An exposed helix rich in small and polar side chains poses a chemical problem: a binder must find enough nonpolar surface to bury without leaving polar groups unpaired. Such a helix, with its neighbouring loops and a strand, formed the site studied here on a PrcB C-terminal domain-containing protein from Flavobacteriaceae.

Target sequence: MRSFIQTKYIIYTWLWIGALTTLGCSNTENPNDTIVYDLISKGNLYGDGAEGITQQNMIITTQLSWNALVSQMNTVNNVSDEFENLPIDYTSSTVIAVFEEVKSNGGYELELEIYSNQEQIEIQIISTSPGGNATTVITQPYIIVTIPKTDLPIQFQ

Starting design, a helical minibinder of 67 residues: NSMSSEELDKLEALAHKTFLISIQIAFLIAKEAPDDEEITERTEEMLTIASKIYRRILEIIERRRRQ

A model of the two together, with the target as the first chain:
């Protein structure tokens, strides 16, 4: 009799997972909402990666982290003029910053496609390679945006 | 006129390294101790000072290398 009880609980667990994934689907359960982001800055850092920024995806929610990133980007480039007076309200906004690997060519461009569902925020990073004759300038592509603050987990694709 | 090219290179390297370390500390404090107001405030001050020193040193070096 005791083995029946444990087997019954295991079956319920598998059935619950299966039911969640196969039943209750409707058109409204599958649509991802596009998140319109506000662009802070996008472009390329020059100077062979002297800023020391590795390829990474950053979620910035504090003024200290933002100041650190801006300071790091300004090591050899003067990028702060584009956004040094832009206030960020961390109670309503979250900063997303994406840095690619240092490239041996210029002309790379980053874009984001951001989607929300009931479970998470999905961020797709779109990298466009240079067309035709690329220059031999060493660059690091980046994009920095804000999105509305969310309690959902953020996943980069 | 008072500093050699080698001394200017060393100054630039040390100032750059100090600034990068301050940035790394700021990121770590923001991640590991976001609610500690004292260390956050001291870290903001450190980052500001290190940034200003490094930027000023770059200006000094640029001016002297053009002479």
């Amino acid at each position: 009799m005791r083995s029946f009880i444990q087997t019954k609980y295991i079956i319920y667990t598998w059935l619950w997972i299966g039911a969640l994934t196969t039943l209750g689907c409707s058109n409204t359960e599958n649509p991802n909402d596009t998140i319109v982001y506000d662009l802070i800055s996008k472009g390329n850092l020059y100077g062979d990666g002297a800023e020391g920024i590795t390829q990474q995806n950053m979620i910035i929610t504090t003024q200290l982290s933002w100041n650190a990133l801006v300071s790091q980007m300004n090591t050899v480039n003067n990028v702060s003029d584009e956004f040094e007076n832009l206030p960020i309200d961390y109670t309503s906004s979250t900063v997303i910053a994406v840095f690619e690997e240092v490239k041996s060519n210029g002309g790379y461009e980053l874009e984001l496609e951001i989607y929300s569902n009931q479970e998470q925020i999905e961020i797709q990073i779109i990298s466009t390679s240079p067309g035709g004759n690329a220059t031999t300038v060493i660059t690091q592509p980046y994009i920095i945006v804000t999105i509305p603050k969310t309690d959902l987990p953020i996943q980069f694709q | 006129n008072s500093m050699s090219s080698e001394e200017l290179d060393k100054l630039e390297a040390l100032a750059h390294k100090t600034f990068l370390i301050s940035i790394q500390i700021a990121f770590l404090i923001a991640k590991e101790a976001p609610d500690d107001e004292e260390i956050t405030e001291r870290t903001e001050e450190m980052l500001t000072i290190a940034s200003k020193i490094y930027r000023r040193i770059l200006e000094i070096i640029e001016r002297r290398r053009r002479q």

All structures and binding effects described here were computed, and none was measured. Each mutant was made from, and compared with, the best design up to that point, termed the incumbent.

## Mutant 1: Leu28→Phe

Leu28, in the binder's first helix, had no persistent contact with the target. Its replacement by phenylalanine was predicted to be advantageous, and the mutant became the incumbent. Phe28 made no lasting contact either, so the interface did not explain the gain.

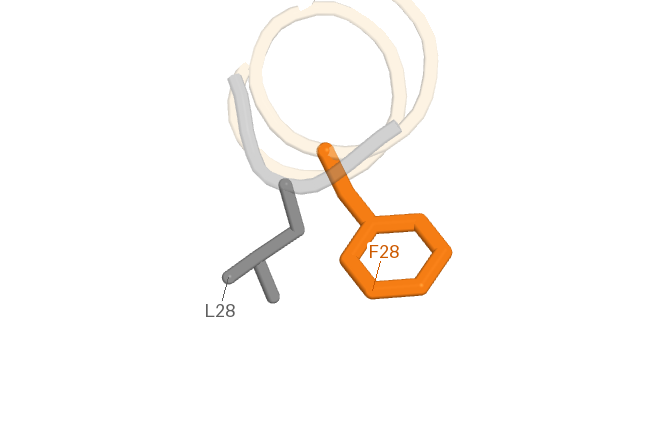
Leu28→Phe, with the old side chain in gray and the new one in orange; target residues, blue in the close-ups, are too distant to appear here. Throughout, dashed lines are the polar contacts of just the one model drawn; the discussion ignores those that don't recur across predictions.

## Mutant 2: Ile23→Ala

Ile23, also in the first helix, rested against target Ala68, Ser71 and Gln72. Predicted affinity fell sharply with alanine, and the incumbent was retained. The mutant could not be placed reliably on the target. A lone methyl group was probably too small to cover the surface that isoleucine had buried.

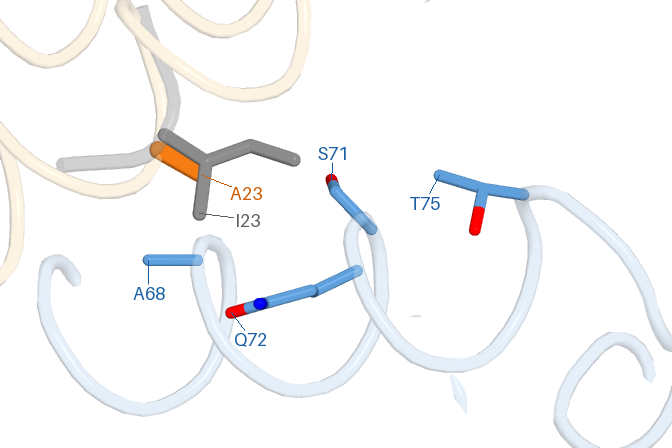
Ile23→Ala beside target Ala68, Ser71, Gln72 and Thr75.

## Mutant 3: Ile23→Val/Phe27→Leu

Both substitutions shrank hydrophobic side chains: Ile23, and Phe27, which lay one turn along and spanned target Met58, Ser65, Ala68 and Leu69. The pair was predicted to impair binding and was discarded. Val23 kept Ala68 and Gln72 but lost Ser71, while Leu27 reached only Ala68. Nonpolar character alone seemed insufficient without reach, although the two effects could not be separated.

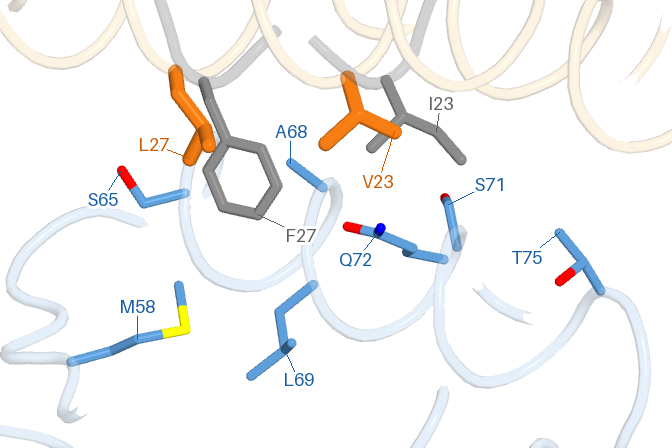
Ile23→Val/Phe27→Leu with target Met58, Ser65, Ala68, Leu69, Ser71 and Gln72.

## Mutant 4: Phe27→Asn/Thr43→Met

Asparagine replaced the ring that covered target Met58 and Leu69, and methionine replaced Thr43, a second-helix residue touching target Leu64. The result was a large predicted loss, and neither substitution was kept. Met43 still met Leu64, but Asn27 only grazed Ser65 and Ala68. Binder Phe19 gained target Gln72, while binder Ile23 and Ala30 lost Ser71 and Ser65, respectively. Uncovering the hydrophobic patch was the likelier cause, though neither substitution was tested alone.

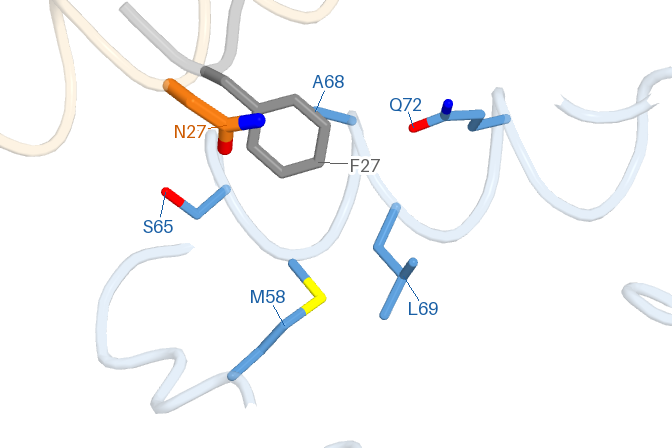
Phe27→Asn facing target Met58, Ser65, Ala68 and Leu69.

## Mutant 5: Ile39→Leu

Ile39, in the second helix, did not consistently touch the target. Leucine was predicted to be tolerated but offered no clear advantage, so the incumbent stood. Leu39 also stayed off the interface, where an exchange of isomers would be expected to matter little.

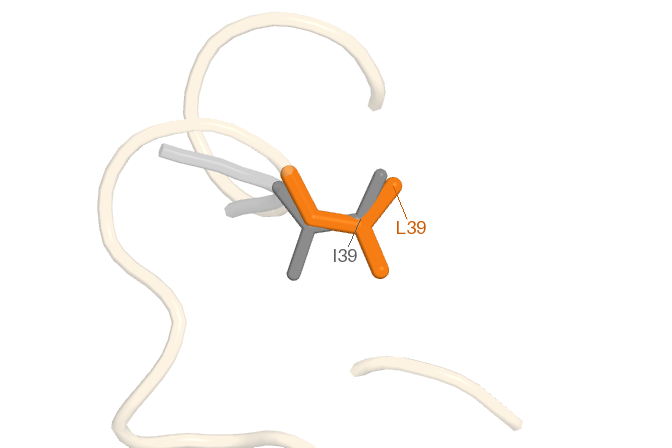
Ile39→Leu, with no target residue near enough to be drawn.

## Mutant 6: Ala30→Leu

Ala30, late in the first helix, sat against target Leu64 and Ser65. Leucine there was predicted to be severely damaging and was rejected. No dependable binding mode emerged. The two helices probably approached so closely at this point that a longer, branched side chain had no room.

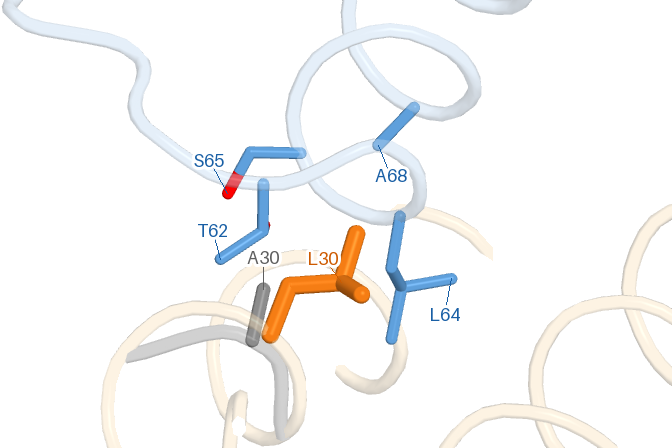
Ala30→Leu laid onto the earlier design's pose, near target Thr62, Leu64, Ser65 and Ala68.

## Mutant 7: Phe27→Glu

Glutamate alone replaced Phe27, the partner of target Met58, Ser65, Ala68 and Leu69. Predicted affinity dropped steeply, and phenylalanine stayed. The model found no convincing arrangement for the complex. Burying a carboxylate against methionine and leucine is costly, and every replacement at this position, whether leucine, asparagine or glutamate, was consistent with a need for a broad nonpolar face.

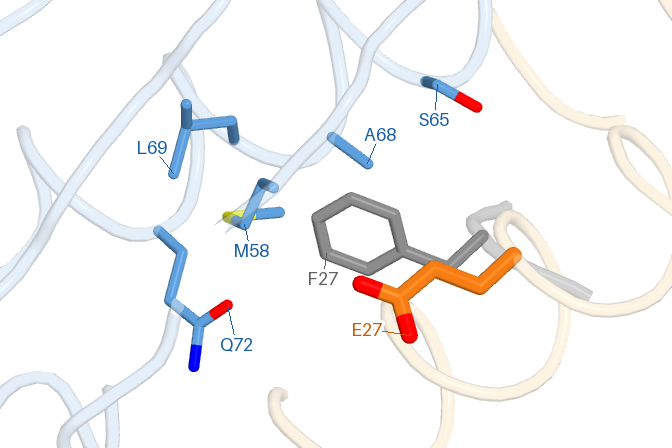
Phe27→Glu next to target Met58, Ser65, Ala68 and Leu69.

## Mutant 8: Leu47→Phe

In the incumbent, Leu47 of the second helix contacted target Asn67 and Ala68. Phenylalanine was predicted to improve binding and was carried forward. Its ring kept those partners and extended to Leu64 and Ser71, plausibly because a flat side chain could cover more of the shallow helical surface. Elsewhere, binder Phe19 gained target Gln72 and binder Leu20 gained Gly52. Binder Glu44 shifted from Leu64 toward Asn67, and binder Ile23 lost Ser71.

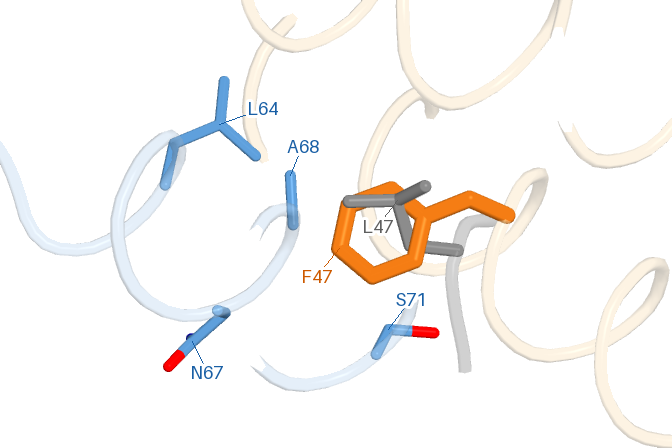
Leu47→Phe, with the old binder laid onto the new pose, alongside target Leu64, Asn67, Ala68 and Ser71.

## Mutant 9: Ala26→Val/Glu44→Asp

Ala26, in the first helix, touched target Leu64, while Glu44, in the second, lay against target Asn67 and hydrogen-bonded to it. Together the substitutions gave a predicted loss and were not adopted. Val26 added contact with Ala68, but Asp44 met only Leu64. Binder His16 traded its hydrogen bond to the target Ala50 backbone for one to Thr75, and binder Phe19 and Leu20 lost Gln72 and Gly52. Aspartate may have been too short to reach Asn67, or valine may have displaced the helix.

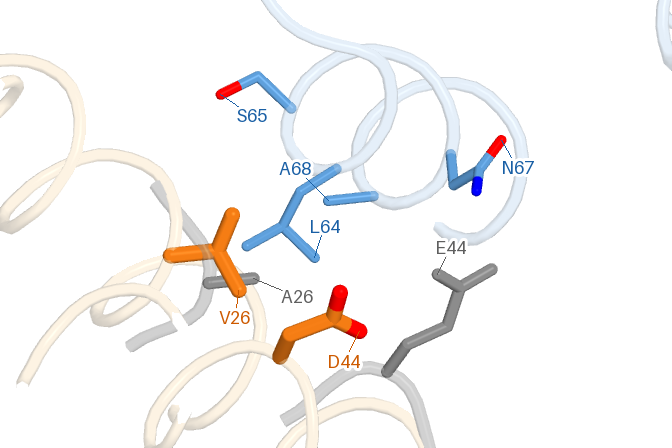
Ala26→Val/Glu44→Asp around target Leu64, Ser65, Asn67 and Ala68.

## Mutant 10: Arg65→Lys

Arg65, near the binder's C-terminus, had no stable partner on the target. With lysine, predicted affinity was essentially unchanged, and the incumbent remained. Lys65 likewise formed no lasting contact and preserved the positive charge, which probably accounted for the indifference.

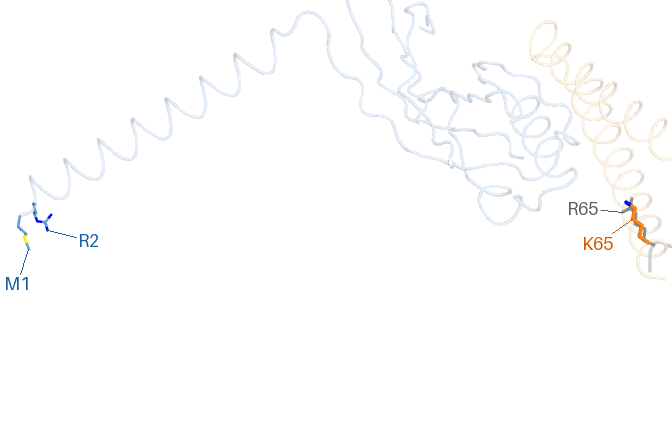
Arg65→Lys in the binder, with target Met1 and Arg2.

## Mutant 11: Ile39→Leu

The substitution of Ile39, still without a regular target contact, was repeated in the Phe47 background. It was predicted to be neutral and was not retained. Leu39 again remained clear of the target, suggesting that either isomer suited this position.

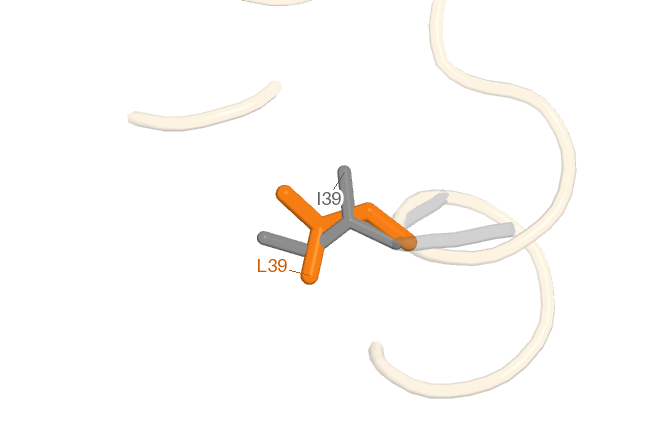
Ile39→Leu in the Phe47 background, with no target residue within drawing range.

## Mutant 12: Phe47→Asn

Phe47 covered target Leu64, Asn67, Ala68 and Ser71. Asparagine was predicted to impair binding greatly, so the ring was kept. Asn47 merely brushed Ala68. Binder Ile23 lost target Gln72, binder Glu44 slid from Asn67 toward Leu64, and binder Ala30 exchanged Leu64 for Thr62. The order of phenylalanine, then leucine, then asparagine suggested that nonpolar coverage mattered here, despite the partly polar target surface.

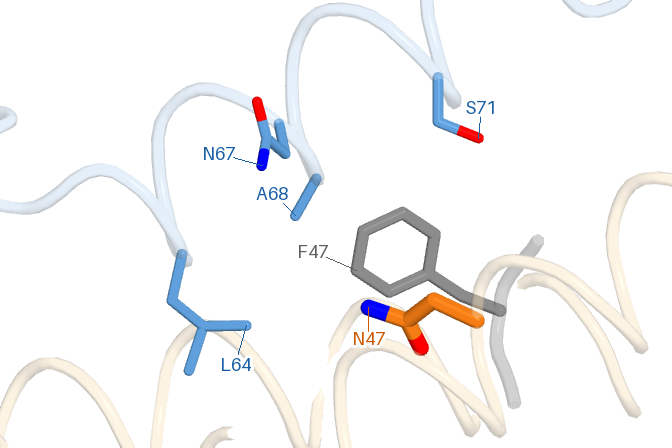
Phe47→Asn opposite target Leu64, Asn67, Ala68 and Ser71.

## Mutant 13: Ala26→Phe

An aromatic ring replaced the methyl group of Ala26, which abutted target Leu64. A large predicted loss followed, and alanine was retained. The complex could not be modelled with confidence. Crowding against Leu64 was a likely cause, and would also fit the milder loss in the Val26 double mutant.

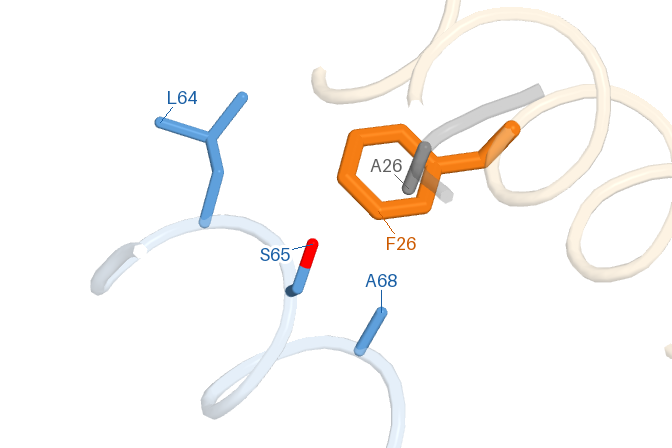
Ala26→Phe close to target Leu64, Ser65 and Ala68.

## Mutant 14: Ser51→Arg/Leu58→Met

Both positions lay in the binder's second helix, where Ser51 skimmed target Ser71 and Leu58 had marginal contact with target Thr75 and Val76. Predicted affinity rose, and the double mutant became the incumbent. Arg51 lay along Ser71 and Asn74 and hydrogen-bonded to the Asn74 backbone, whereas the new methionine had no persistent contact. Arginine's reach toward a backbone carbonyl at the end of the target helix offered a plausible explanation, but its contribution was not isolated.

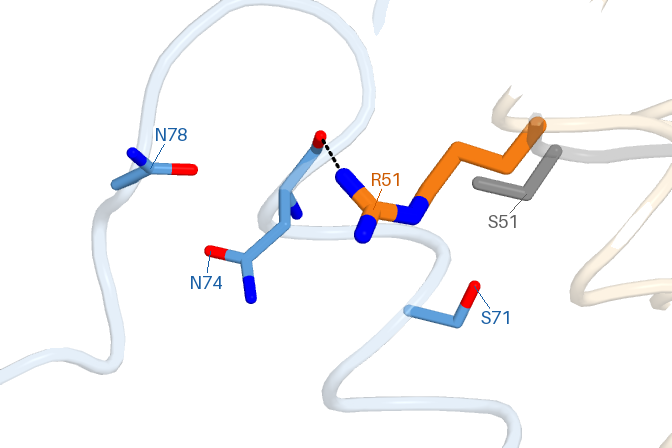
Ser51→Arg with target Ser71, Asn74 and Asn78.

## Mutant 15: Thr40→Tyr

Thr40, early in the second helix, contacted target Leu64. Tyrosine was predicted to be strongly damaging and was discarded. Tyr40 nevertheless touched Thr62 and Leu64 and hydrogen-bonded to the Leu64 backbone, and binder Arg55 gained a salt bridge to target Glu84. However, binder His16 left target Ala50 for Thr75, losing its hydrogen bond, and binder Phe19 lost Gln72. The bulky ring may have shifted the whole binder at a cost that outweighed the new contacts.

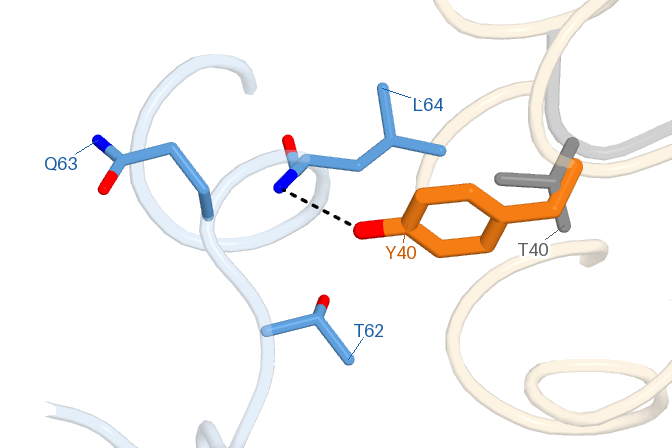
Thr40→Tyr, with the old binder laid onto the new pose, by target Thr62, Gln63 and Leu64.

## Mutant 16: Leu20→Asn

Leu20, in the first helix, leaned on Gly52 in a target loop. Asparagine produced a steep fall in predicted affinity and was not kept. The mutant's position on the target was uncertain. Glycine leaves its backbone open to close packing, and a polar amide probably covered it less favourably than leucine did.

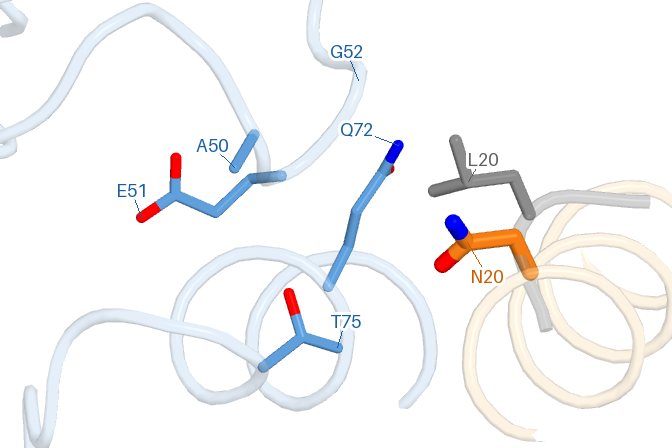
Leu20→Asn near target Ala50, Glu51, Gly52 and Gln72.

## Final design and requirements of the site

Mutant 14 was the best design overall, carrying Leu28→Phe/Leu47→Phe/Ser51→Arg/Leu58→Met. It was predicted to bind far better than the starting design, and its interface was modelled with confidence.

Final sequence: NSMSSEELDKLEALAHKTFLISIQIAFFIAKEAPDDEEITERTEEMFTIARKIYRRIMEIIERRRRQ

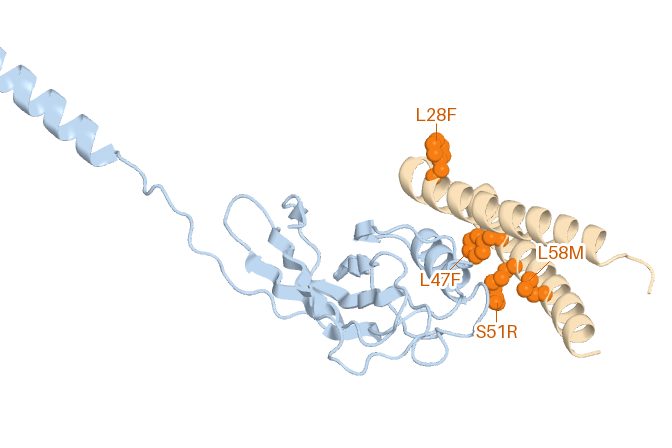
The final complex, with the target in pale blue, the binder in pale orange and side chains that differ from the start as orange spheres.

The predictions favoured a nonpolar core of closely matched sizes. Binder Phe27 covered target Met58 and Leu69, while binder Ile23 and Phe47 converged on target Ala68, and binder Leu20 met Gly52. These positions called for substantial hydrophobic side chains, preferably aromatic at 27 and 47. Around target Leu64, small residues were preferred: alanine at binder positions 26 and 30, and threonine over tyrosine at 40.

Polar contacts lined the rim. Binder His16 hydrogen-bonded to the target Ala50 backbone, Glu44 to target Asn67, Arg51 to the target Asn74 backbone, and Arg55 to target Asn78 and the Asn74 and Val76 backbones. Long polar side chains appeared to suit these edges, although none was tested by a single substitution. The predictions argued against shrinking the core residues, placing amides or charges among them, and adding bulk beside target Leu64, even where it brought new contacts.